The target is a chagasin domain-containing protein (proteinase inhibitor family I42) from Nocardia: MTGVLAAAAGCAATADPAPVSPELGTEFTLAPGETVRLDGDRLVVSFGDVPADSRCPAGADCVWEGDATVVTEVTAGGQRSRSELHTNSRFATGVTVGGYRIDLVSLRPSPPADGAVPAGDYRADLLVTRA

The starting minibinder has 75 residues: GKPLYRVKIEREDDLSMSEYINVKMIARKGKRETVYKANISKKEFKFMANFLLEEGYLESEESVKELKKILKELQ

Backbone model:
């Protein structure tokens, strides 16, 4: 049979795989505007934007490490809430909502030496655990 | 030598309308001067400003007085 199913297998590969839902306790990364579902869809977390970023630029010598604010939205138990998470531990780096703890682990990249991070380049590393 | 700072706020319209301010920090170390600009929350600014004052990072008594005036205006 010359119509090898390998060609059909190539056609089956045209569908993108479903996004992998992160598990509680495992770090995951969001770009601005991205949303993930966790804990069997009981929890929805999205990254909004970064309204403020005063972190020390890459390669600079700063006496104050700065802070960035990461806006998140969390839906748990059908209730939606907005939280501001901070990179600097002098402020809230996480929030507890609906029996979950949401932590901002890191925000990438650091600002460039002579400008700002383009809004779409941010990547927020998050961790969600049961509170 | 540690760097010494002057701190400015870039006022555009009404500071009372925003939780965030545009800050210009001018760091001098020897003959080198570096300018940092950032949009920063008022809450973080207060922590940063008090750190600079307490640890002696301001370049002159005039810079100290200026920063204290800004802190008073932001309350």
């Amino acid at each position: 049979m010359t119509g090898v199913l390998a060609a059909a297998a190539g056609c089956a590969a045209t569908a993108d795989p479903a996004p992998v839902s992160p598990e509680l306790g495992t770090e995951f990364t969001l770009a601005p505007g991205e949303t993930v579902r966790l804990d069997g869809d009981r929890l929805v977390v999205s990254f909004g934007d970064v309204p403020a970023d005063s972190r020390c630029p890459a390669g600079a010598d700063c006496v104050w490490e700065g802070d960035a604010t990461v806006v998140t939205e969390v839906t748990a138990g059908g209730q939606r809430s907005r939280s501001e998470l901070h990179t600097n531990s002098r402020f809230a780096t996480g929030v507890t909502v609906g029996g979950y703890r949401i932590d901002l682990v890191s925000l990438r990249p650091s600002p460039p030496a002579d400008g700002a991070v383009p809004a779409g380049d941010y990547r927020a590393d998050l961790l969600v655990t049961r509170a | 030598g540690k760097p010494l700072y002057r701190v400015k706020i870039e006022r555009e319209d009404d500071l009372s309308m925003s939780e965030y301010i545009n800050v210009k920090m001018i760091a001098r170390k020897g003959k080198r001067e570096t300018v940092y600009k950032a949009n920063i929350s008022k809450k973080e600014f207060k922590f940063m400003a008090n750190f600079l004052l307490e640890e002696g990072y301001l370049e002159s008594e005039e810079s100290v007085k200026e920063l204290k005036k800004i802190l008073k205006e932001l309350q």

The site is mostly loop, taking in much of the target's stretch from Pro51 to Asp67, with Glu84 and Phe91 nearby. The binder lays its third strand beside target Asp53 and Ser54, and its first helix against target Val63, Trp64 and Phe91. All structures and binding effects here are computed, so experiments might show something different.

Each design is compared with the baseline, the best sequence so far. The first combines Ala38→Glu in the third strand with Met48→Gln in the helix, replacing residues that rest on target Ser54 and Trp64, respectively. The pair is predicted to be damaging, and the binder has no reliable placement. Crowding at 38 or lost hydrophobic contact at 48 could be responsible.

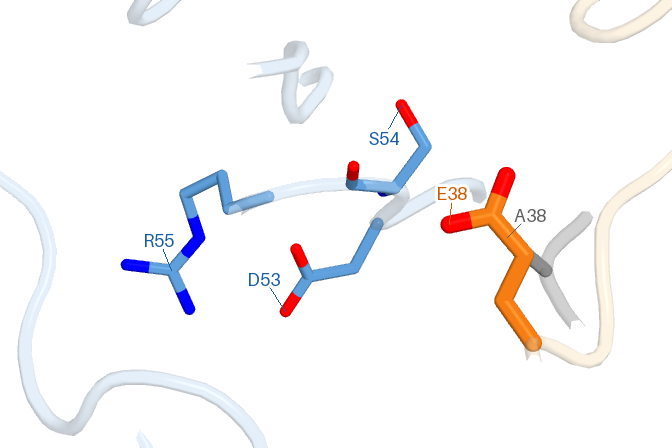
Ala38→Glu is shown with the old side chain gray, the new one orange, and target Asp53, Ser54 and Arg55 blue. Here and below, any dashes link polar atoms that lie close in one sampled model; the text goes by what most predictions agree on, which may be fewer bonds.

Glu19→Asn changes a loop residue close to the like-charged target Glu84, while Phe51→Trp enlarges a helix residue touching target Val63 and Trp64. Together they are predicted to be tolerated, leaving the baseline unchanged. Asn19 has no steady partner, and Trp51 touches only Val63. Relieved repulsion might offset lost packing, or neither may matter much.

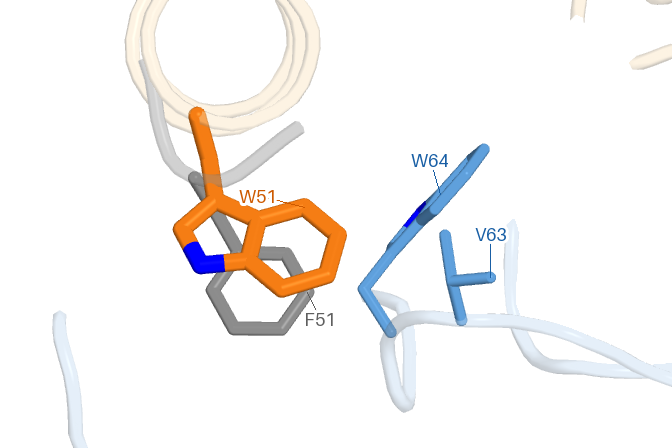
Phe51→Trp is shown beside target Val63 and Trp64.

Phe47→Gly and Phe51→Tyr alter two helix rings, the first lying against target Trp64 and Phe91, the second against target Val63 and Trp64. The predicted effect is negative, with no dependable bound arrangement. Glycine may loosen the helix, or the tyrosine hydroxyl may be awkward to bury; this design cannot separate the two.

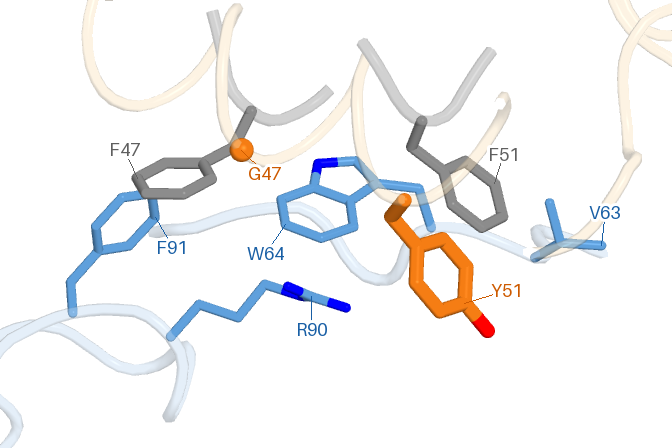
Phe47→Gly and Phe51→Tyr appear with target Val63, Trp64, Arg90 and Phe91.

Phe51→His alone replaces the ring on target Val63 and Trp64 with a smaller, polar one. It is predicted to be tolerated and is not kept. His51 hydrogen-bonds to the Val63 backbone, while binder Tyr5, Met25 and Tyr36 gain contact with Trp64, perhaps compensating for the lost packing.

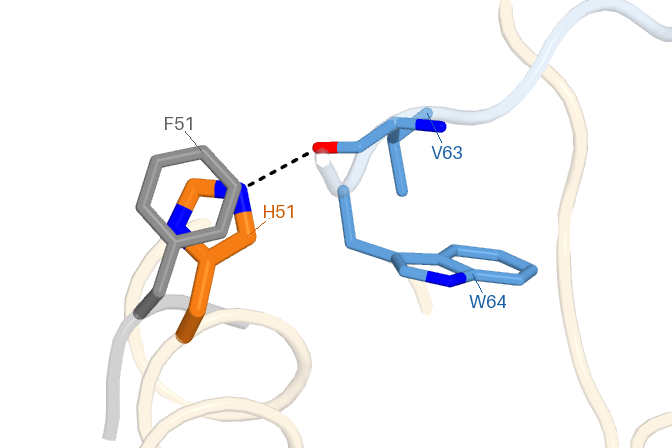
Phe51→His is shown with target Val63 and Trp64.

Lys29→Asn, in the second strand, removes a salt bridge to target Asp61. The predicted effect is neutral, and the baseline stands. Asn29 makes no lasting target contact, suggesting that the bridge contributes little, as is common when water competes for the charges.

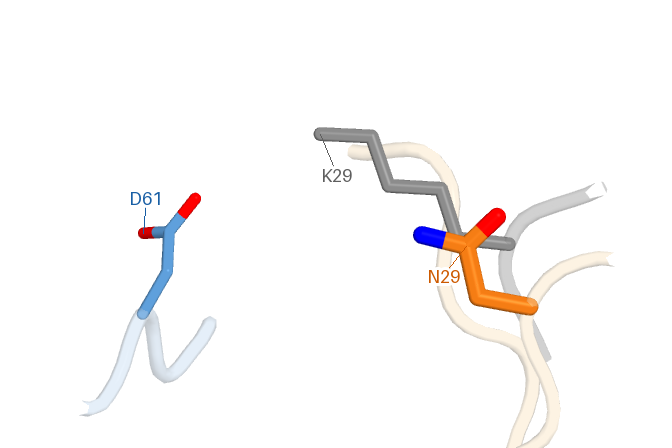
Lys29→Asn appears with target Asp61.

Tyr5→Val shortens a first-strand residue touching target Val63, and comes with Glu44→His in the helix. That glutamate hydrogen-bonds to target Ser54, Trp64 and the Asp67 backbone, and also lies against target Gly66 and Phe91. The combination is predicted to be damaging, and no convincing complex emerges. Disrupting the glutamate's hydrogen bonds is a plausible cause, though the valine may contribute.

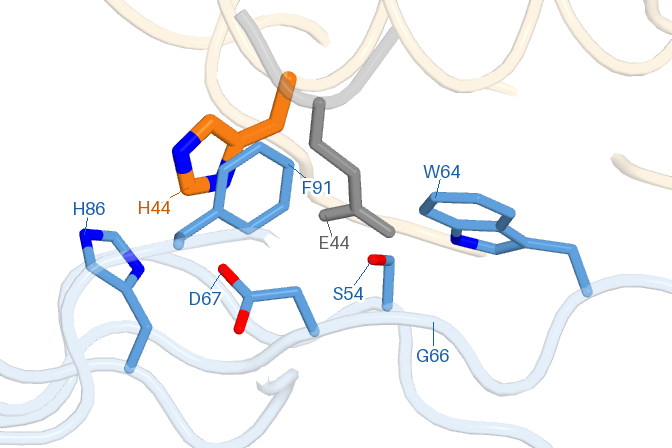
Glu44→His is shown among target Ser54, Trp64, Gly66, Asp67, His86 and Phe91.

Lys43→Glu reverses the charge of a helix residue leaning on target Phe91. It is predicted to be tolerated, without displacing the baseline. Glu43 still meets the ring, so the contact probably depends on the side chain's carbon stem more than its charged tip.

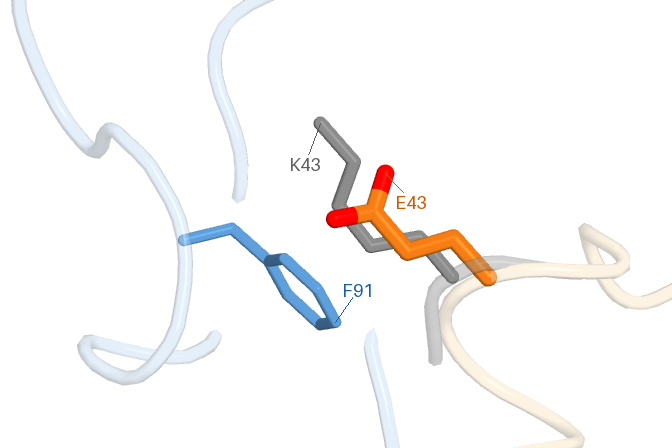
Lys43→Glu appears beside target Phe91.

Lys43→Leu makes the same neighbor of target Phe91 hydrophobic. The predicted effect is neutral, so lysine stays. Leucine also touches the ring, and the position appears indifferent among these positive, negative and nonpolar side chains.

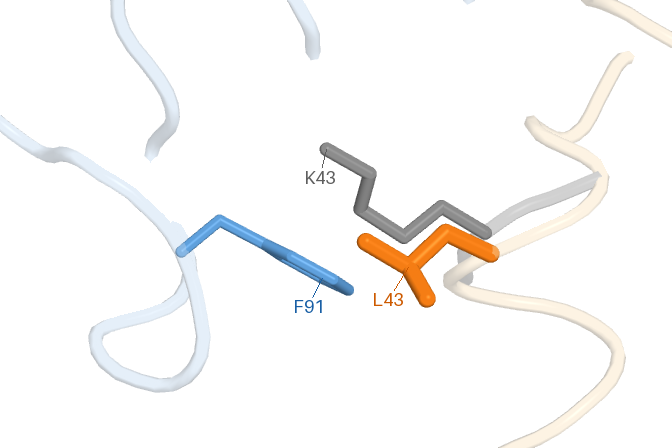
Lys43→Leu appears beside target Phe91.

Phe47→Ala trims the helix ring against target Trp64 and Phe91 to a methyl group. This is predicted to be advantageous and becomes the baseline. Ala47 still touches both residues, although binder Tyr20 loses target Pro51 and Glu84, and binder Tyr36 loses target Pro57. These contacts do not explain the gain. Alanine may fit more easily against the target's rings while supporting the helix, which glycine does poorly.

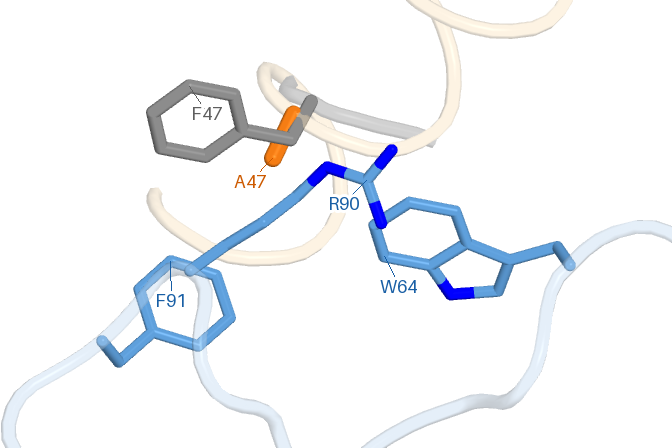
Phe47→Ala is shown with target Trp64, Arg90 and Phe91.

Lys29→Arg lengthens a side chain that, in this baseline, only grazes target Asp61. The mutation is predicted to be tolerated and is not carried forward. Arg29 forms a salt bridge with Asp61, again suggesting that this pairing counts for little.

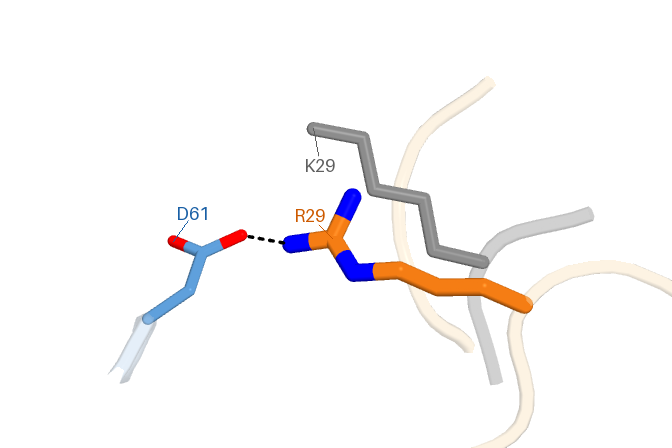
Lys29→Arg appears with target Asp61.

Glu44→Met replaces the helix carboxylate that hydrogen-bonds to target Ser54 and Trp64 and sits against target Asp67 and Phe91. The predicted effect is strongly negative, and the binder can no longer be placed with confidence. Methionine offers similar reach and removes the like charge near Asp67, so the likely cost is the loss of those hydrogen bonds.

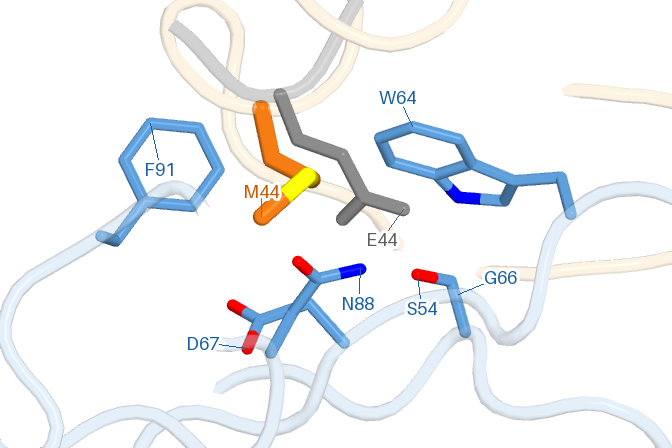
Glu44→Met is shown among target Ser54, Trp64, Gly66, Asp67, Asn88 and Phe91.

Tyr36→Gln swaps a third-strand ring touching target Cys62 for a flexible amide. It is predicted to be tolerated, and the baseline holds. Gln36 hydrogen-bonds to the backbone of target Ser54 and Arg55 and rests on target Pro57. Binder Asn39 also gains a hydrogen bond to the target Pro51 backbone, and binder Ile40 meets Ser54. One set of contacts seems to substitute for another.

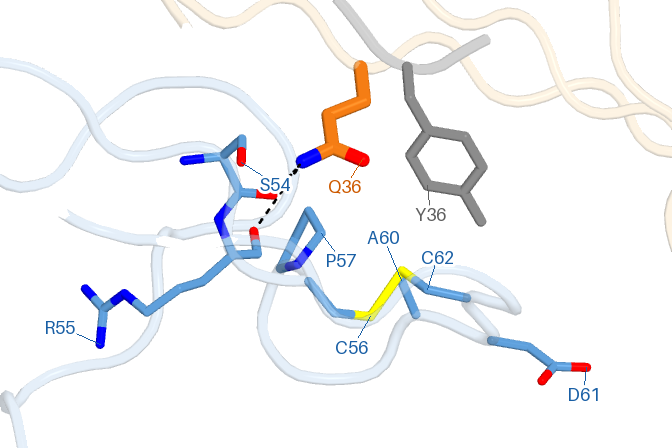
Tyr36→Gln appears along the target loop that includes Ser54, Arg55, Pro57 and Cys62.

Asn39→Arg changes a third-strand residue that just brushes target Ala52. The predicted effect is positive, and the mutation joins Ala47 in the baseline. Arg39 makes a main-chain hydrogen bond with the backbone of target Asp53. Binder Tyr20 regains target Pro51 and Glu84, and binder Glu44 meets target Gly66. With no salt bridge from the arginine, the benefit may come from better seating of the strand.

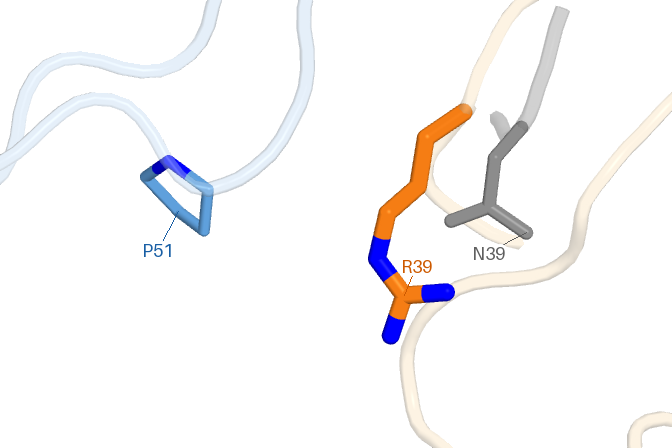
Asn39→Arg is shown near target Pro51.

Pro3→Ile and Glu19→Ile change two loop residues, one touching target Val63 and the other near the negative charge of target Glu84. The pair is predicted to be advantageous, and both enter the baseline. Ile3 spreads across target Asp61, Cys62 and Val63, while Ile19 has no stable target contact. Binder Tyr5 gains a hydrogen bond to the Val63 backbone, and binder Tyr36 gains contact with Cys62. In exchange, binder Tyr20 and Lys43 lose hydrogen bonds to target Glu84 and His86, respectively, and binder Glu44 loses its packing against target Trp64. Broader loop coverage, reduced repulsion or both could explain the gain.

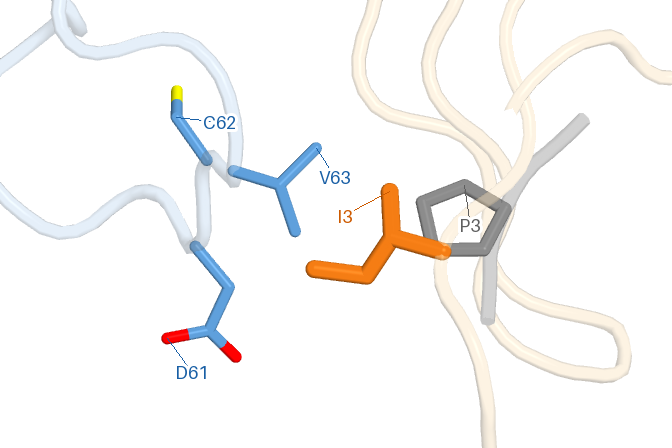
Pro3→Ile appears with target Asp61, Cys62 and Val63.

Tyr36→Asn puts a short amide in place of the ring now lying on target Pro57 and Cys62. It is predicted to be damaging, so tyrosine remains. Asn36 keeps only the Pro57 contact. It may be too short to match either tyrosine's packing or glutamine's hydrogen bonds, although glutamine was tried on an earlier baseline.

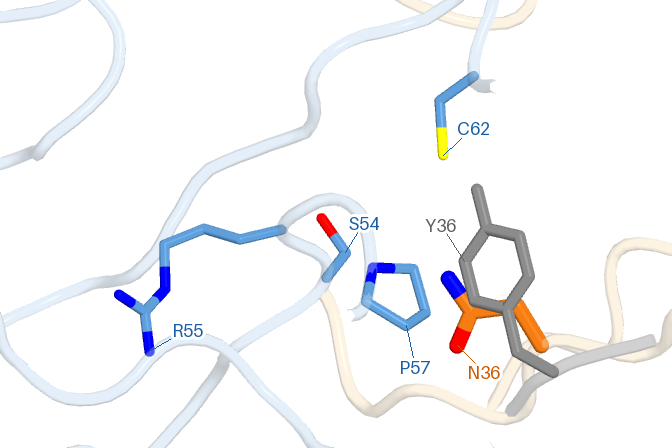
Tyr36→Asn is shown with target Ser54, Arg55, Pro57 and Cys62.

Ala38→Met enlarges the small strand residue facing target Ser54. The predicted effect is negative, and alanine stays. Met38 touches Ser54 and reaches target Trp64, but binder Ile3 loses target Val63, binder Tyr5 loses its hydrogen bond there, and binder Tyr36 trades target Cys62 for Ala60. The added bulk probably shifts the binder against the loop.

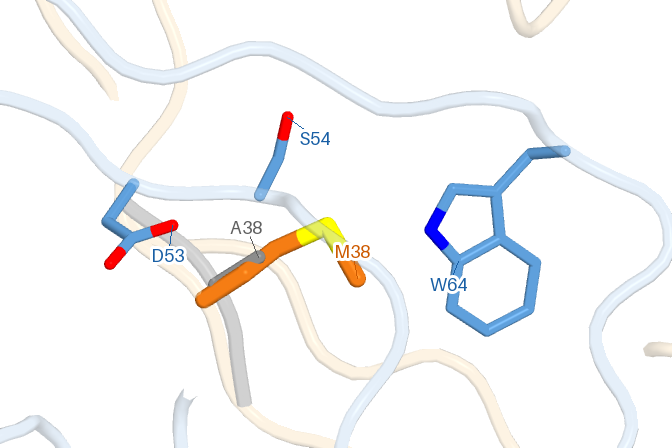
Ala38→Met appears with target Asp53, Ser54 and Trp64.

The best design overall carries Pro3→Ile, Glu19→Ile, Asn39→Arg and Phe47→Ala. It is predicted to be far better than the start, and its interface is modelled with confidence.

Its sequence is: GKILYRVKIEREDDLSMSIYINVKMIARKGKRETVYKARISKKEFKAMANFLLEEGYLESEESVKELKKILKELQ

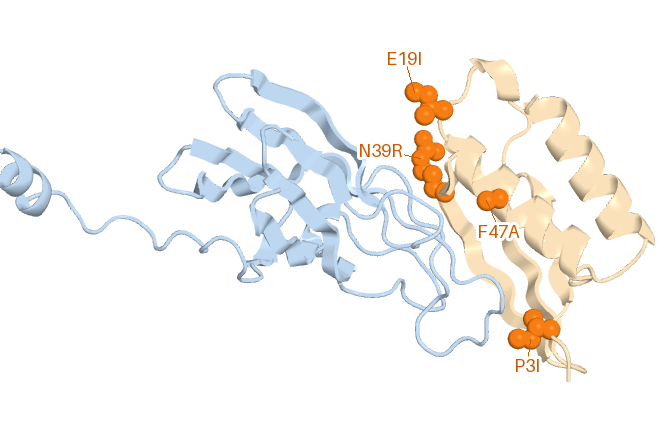
The final complex shows the target pale blue and the binder pale orange, with side chains that differ from the start as orange spheres.

Against this target, the predictions most clearly favor glutamate at binder position 44, hydrogen-bonded to target Ser54 and Trp64 despite the nearby charge of target Asp67. They also favor small residues at two points: alanine at 38 against target Ser54, and alanine at 47 against target Phe91. In the binder's third strand, arginine is preferred to asparagine at 39, and position 36 seems to need the reach of tyrosine or glutamine.

Around target Val63 and Trp64, the favored design presents a largely hydrophobic surface of binder Ile3, Tyr5, Met48, Phe51 and Tyr57, though histidine also serves at 51 and the support for Ile3 is shared with Ile19. The substitutions tried at binder positions 29 and 43 make little predicted difference. The predictions argue against a nonpolar replacement at 44, bulk at 38 and a short amide at 36. Glu38 with Gln48, Gly47 with Tyr51, and Val5 with His44 are also disfavored in the binder, but are judged only as pairs.